# Side-chain swaps in a minibinder against UPF0250 protein C8D72_0699

The target was UPF0250 protein C8D72_0699, from Gammaproteobacteria.

Target sequence: MSRPSSKKPAAILSSPGDDKRAQEAPKIEFPCDYAIKIVGNNDVEFDRDMLDIVERFSPELDRSRVTHRDSRNGKYRSLHVTIYATGEEQLNELFVALKATGRVQMVL

Starting binder sequence: NNNEKEADVEFIGELALDFIKFAEKLPKLAVEYGKDFVKAIRKPGKMDVRILKRLISALERLKKKRGGEDYSFIDEAKKLLKKLQ

Every structure and binding effect that follows was predicted by computation, and none was measured.

## Helix 1 and the target's strands

Let's begin with Phe11→Arg, in the binder's first helix, which left predicted binding unchanged. The phenylalanine ring had rested against target Val39, Asp70, Ser71, Tyr76 and Ser78. Arginine instead hydrogen-bonded to the backbone of target Asp70 and lay against Arg69, despite their like charges. Those new contacts may have made up for the ring. The start remained the running best.

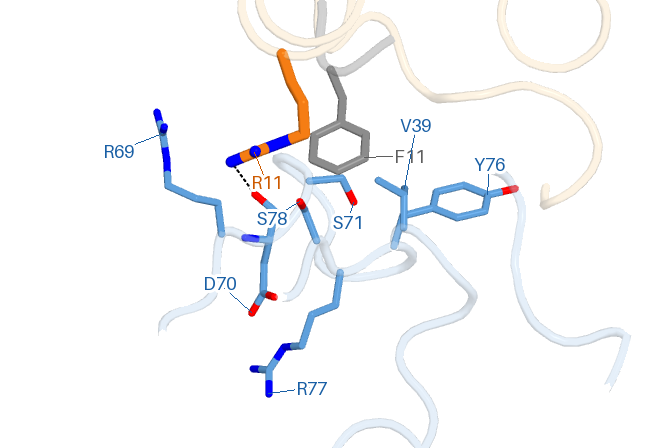
Phe11→Arg near target Val39, Arg69, Asp70 and Tyr76, with the old side chain gray, the new one orange and target residues blue. The close-ups each come from a single predicted structure, whose polar contacts are dashed; the description keeps to bonds found in a majority of the models.

One turn earlier, Asp8→Trp also made no real difference to computed binding. Aspartate had touched target Tyr76, and the much larger indole reached Val39 and Gln105 as well. Covering more of the target was evidently not enough, and the swap was set aside.

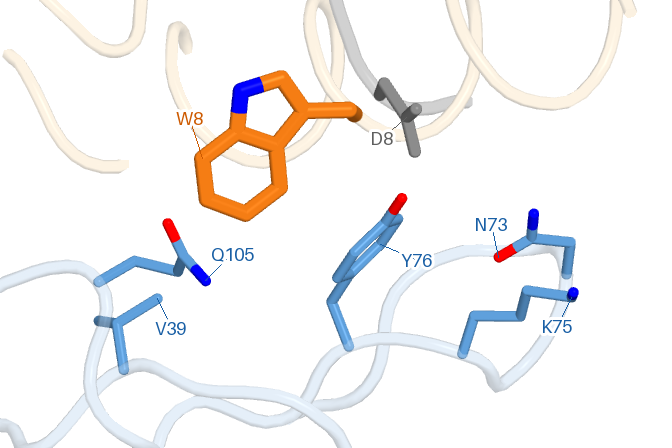
Asp8→Trp with target Val39, Tyr76 and Gln105.

## Around target Tyr76 and Met106

With Ala40→Met, in helix 2, predicted binding improved. Alanine had reached only target Gln105, while methionine extended to Val39 and Tyr76 too. Its flexible, nonpolar chain probably filled space that a methyl group had left open. Elsewhere, binder Asp18 gained a salt bridge to target Arg69, and binder Phe19 met target Met106. This design became the running best.

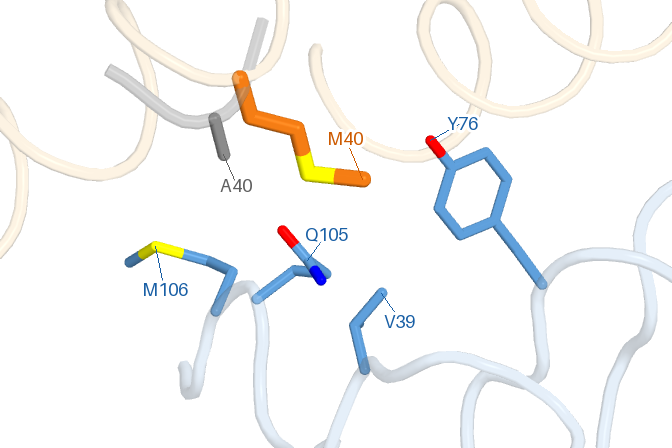
Ala40→Met with target Val39, Tyr76, Gln105 and Met106.

On that background, the Phe19→Val design was predicted to bind more weakly. The helix 1 ring had leaned on target Met106 and Leu108, which the short valine hardly reached. Lost hydrophobic packing was a likely cause, although the salt bridges from binder Asp8 to target Lys75 and from binder Asp18 to target Arg69 also disappeared.

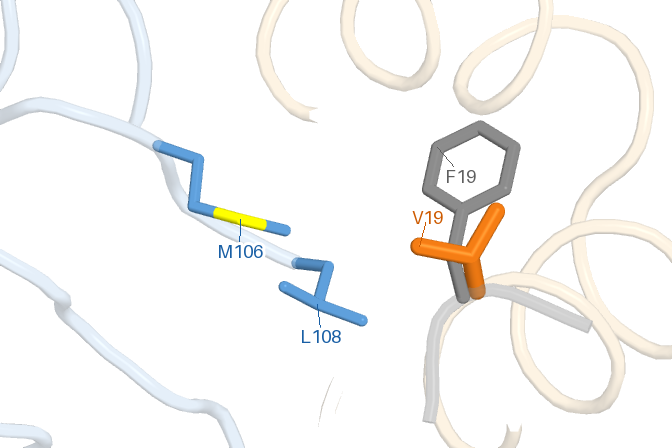
Phe19→Val beside target Met106 and Leu108.

Toward the end of helix 1, Glu24→Leu was computed to be unfavorable. Both side chains only grazed target Pro26, so the local contacts did not explain the result. The distant salt bridges to target Lys75 and Arg69 from binder Asp8 and Asp18 were again missing, suggesting an indirect effect.

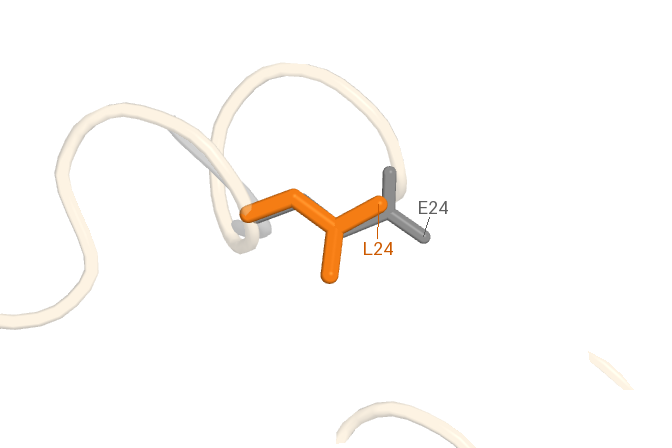
Glu24→Leu, with no target residue close enough to be drawn.

At the helix's other end, Ala7→Leu left predicted binding about level. Alanine had sat against the target's loop at Arg72 and Asn73, whereas leucine met Tyr76. Binder Met40 traded target Tyr76 for Met106, and the same salt bridges were lost once more. Notice that losing them did not always come with a penalty. Alanine stayed.

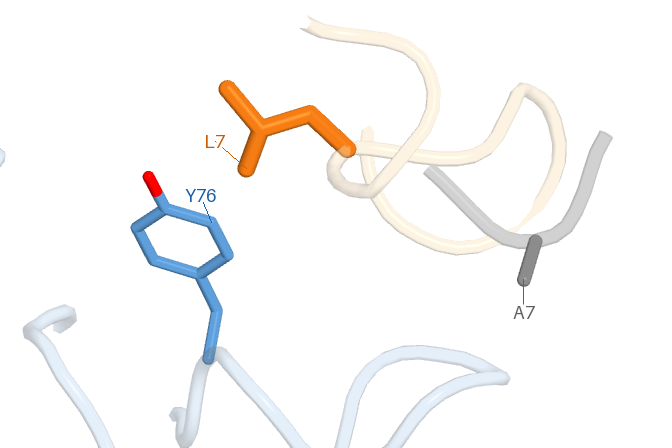
Ala7→Leu near target Tyr76, with the old binder laid onto the new pose.

Back at position 19, Phe19→Leu sent computed binding sharply down. Leucine lost the ring's contact with target Met106 and only brushed Leu108. Those salt bridges went too, and binder Met40 came away from target Tyr76. Neither aliphatic side chain could stand in for the ring, which suggested that its size or shape mattered, though it was unclear why leucine fared worse than valine.

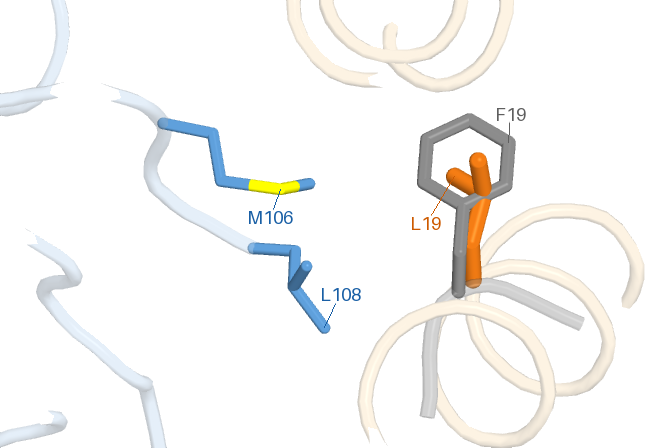
Phe19→Leu beside target Met106 and Leu108.

## The target's C-terminal strand and its Arg72 loop

The design carrying Tyr33→Thr, in helix 2, was predicted to bind more tightly. Tyrosine had faced a target helix, hydrogen-bonding to Asn92 and lying against Phe95 and Lys99. Threonine engaged the target's C-terminal strand, touching Met106 and hydrogen-bonding to the backbone of Val107.

Binder Asp36 and Met40 also picked up target Met106, while binder Phe19 lost its hold on Met106 and Leu108. Perhaps the smaller residue let helix 2 settle against the strand. The running best now carried Ala40→Met + Tyr33→Thr.

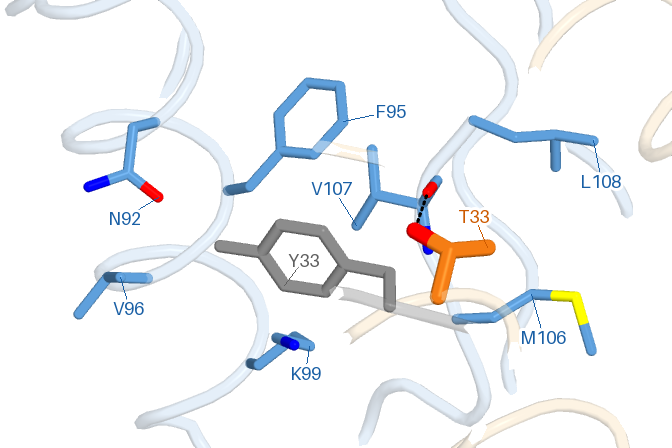
Tyr33→Thr among target Asn92, Phe95, Lys99, Met106 and Val107.

Next came Asp8→Ile, and predicted binding was far weaker. In the running best, this aspartate had a hydrogen bond to target Asn73 and a salt bridge to Lys75. Isoleucine could form neither and rested on target Tyr76. Why, then, had tryptophan been tolerated? It had been tried in the starting design, where the aspartate lacked those polar contacts, so there may have been less to lose.

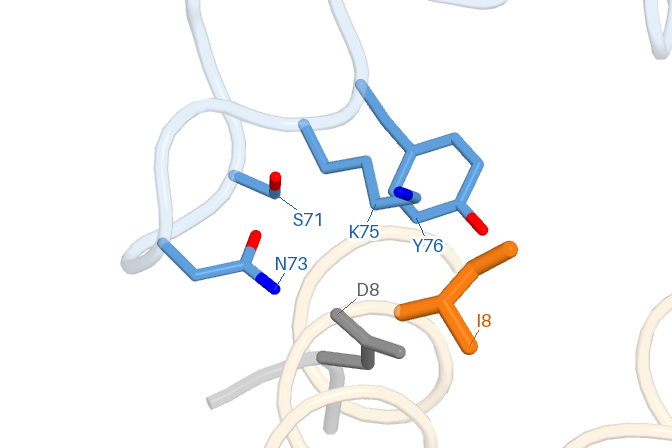
Asp8→Ile with target Ser71, Asn73, Lys75 and Tyr76.

In helix 2, Asp36→Tyr reduced predicted binding. Aspartate had paired with the positive charge of target Lys99 and touched Met106. The neutral ring merely skimmed these residues and Gln105, and binder Met40 lost its own contact with target Gln105. The swap apparently gave up a salt bridge for little in return.

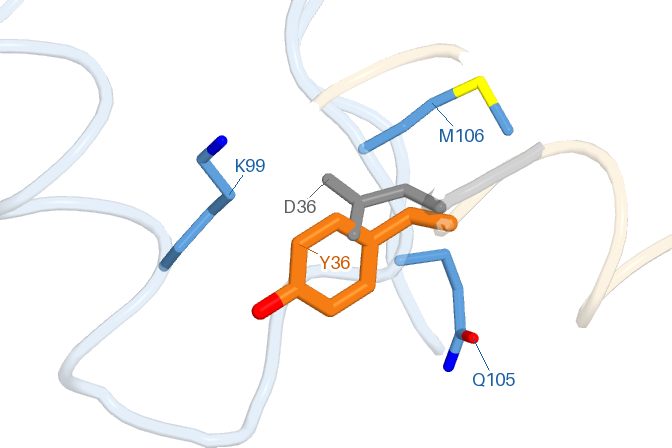
Asp36→Tyr near target Lys99, Gln105 and Met106.

Returning to helix 1, Phe11→Ala was computed to be strongly unfavorable. The ring's broad footing on the target shrank to a faint touch on Tyr76. Binder Glu10 also lost its salt bridge to target Arg72, and binder Lys25 left target Ile28. Taken with the arginine result, this suggested that position 11 needed a side chain large enough to engage the strands, though not necessarily an aromatic one.

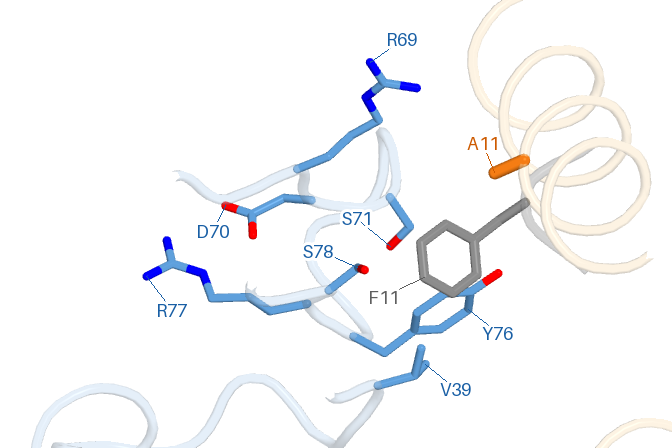
Phe11→Ala with target Val39, Asp70, Ser71, Tyr76 and Ser78.

With Thr33→Ile, computed binding went down. Isoleucine, branched like threonine but without its hydroxyl, lay against target Phe95 and Leu108 in place of Met106, and the hydrogen bond to Val107 was gone. Since tyrosine had also lacked that bond, it was a plausible source of threonine's advantage.

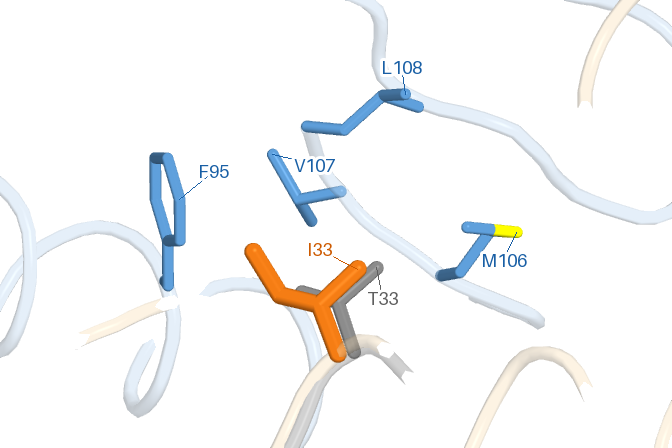
Thr33→Ile with target Phe95, Met106, Val107 and Leu108.

One turn along helix 2, Phe37→Leu made predicted binding stronger. Both side chains touched target Met106, so the visible differences lay nearby. Binder Met40 gained target Val39 and binder Lys43 hydrogen-bonded to target Gln105, while binder Thr33 slipped off Met106. The smaller leucine may have eased the helix's fit, but the same gains had accompanied Thr33→Ile, so they did not guarantee a benefit. This design became the running best.

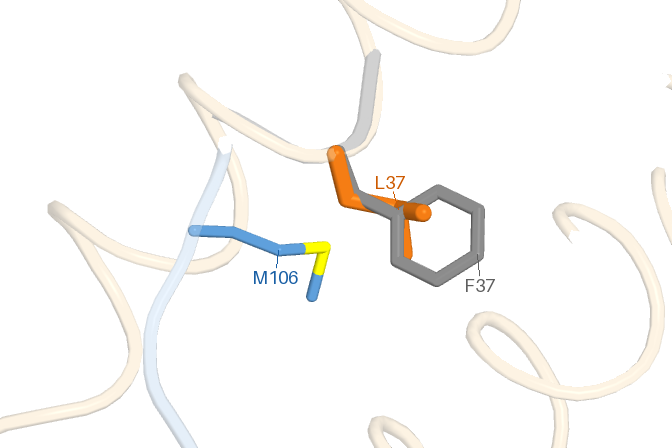
Phe37→Leu beside target Met106.

## Along helix 1 and out to helix 3

The charge reversal Glu14→Lys left predicted binding essentially unchanged. Glutamate had formed a salt bridge with target Arg69, and lysine lay alongside that same positive residue. You might have expected a penalty, but packing or screening by water may have softened the repulsion. Glutamate was retained.

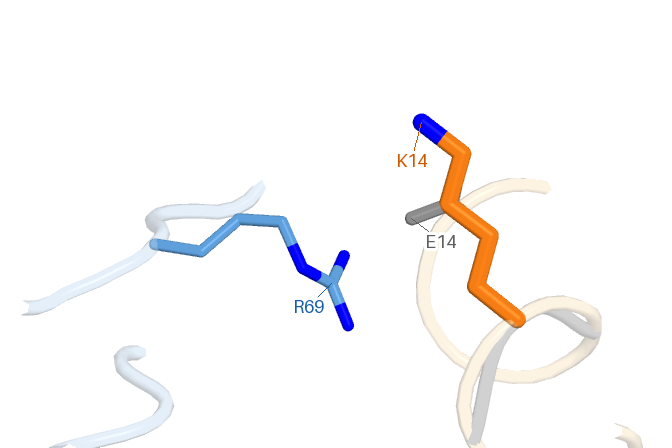
Glu14→Lys beside target Arg69.

Further along helix 1, Phe22→Tyr was computed to be neutral. Phenylalanine had contacted target Phe95 and Leu108, and tyrosine kept only Leu108. Either ring seemed adequate on this nonpolar patch, and the running best stood.

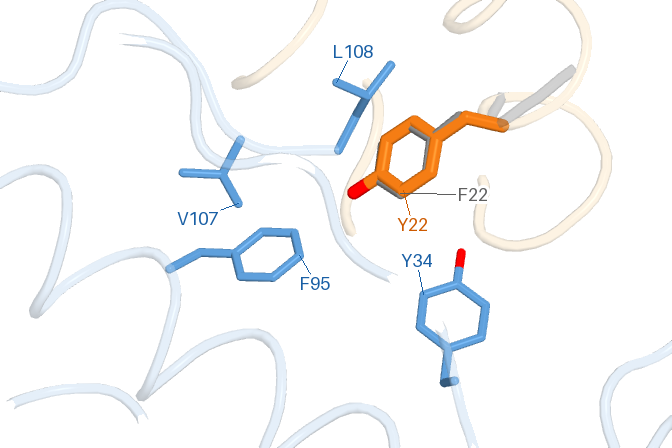
Phe22→Tyr with target Tyr34, Phe95, Val107 and Leu108.

In helix 3, Lys65→Ala left computed binding about where it was. Neither residue made a lasting contact with the target, which probably explained the indifference. The swap was not carried forward.

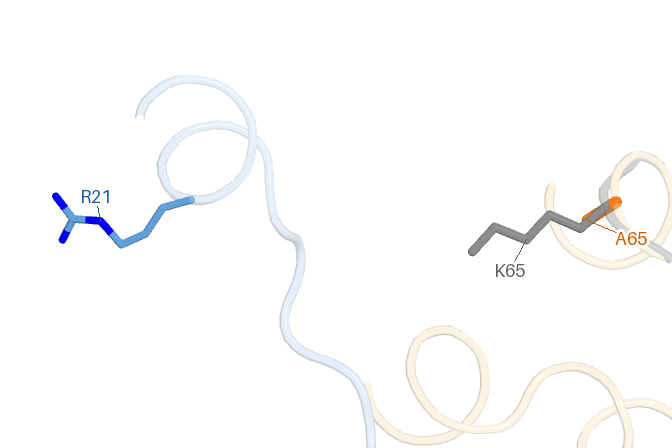
Lys65→Ala with target Arg21.

## The whole interface

The best design overall carried Tyr33→Thr + Phe37→Leu + Ala40→Met. It was predicted to bind far more tightly than the start, with a confidently modelled interface.

Final binder sequence: NNNEKEADVEFIGELALDFIKFAEKLPKLAVETGKDLVKMIRKPGKMDVRILKRLISALERLKKKRGGEDYSFIDEAKKLLKKLQ

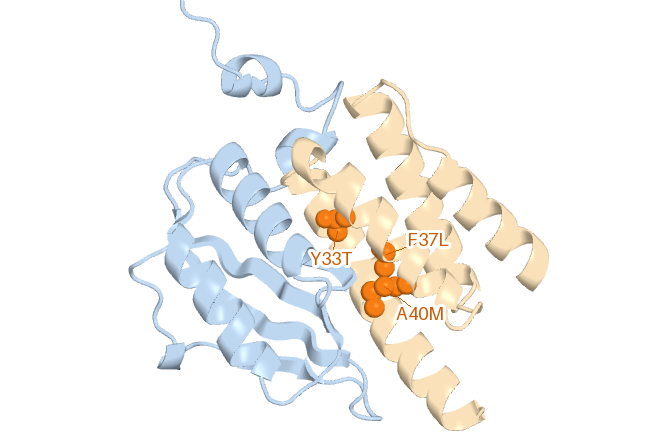
The final complex, with the target pale blue, the binder pale orange and side chains that differ from the start as orange spheres.

So what did this target want? On binder helix 2, the predictions favored threonine at 33 to bond with the backbone of target Val107, leucine over phenylalanine at 37 beside target Met106, and a long nonpolar chain at 40 to reach target Val39 and Tyr76. They also favored aspartates at binder positions 8 and 36, facing target Lys75 and Lys99, and a large side chain at 11.

Binder positions 7, 14, 22 and 65 tolerated the swaps tried. The predictions argued against shrinking binder Phe11 to alanine, or trading the established polar contacts at 8, 33 and 36 for hydrophobic bulk. They also favored leaving binder Phe19 and Glu24 alone, although neither had a steady target contact in the final model.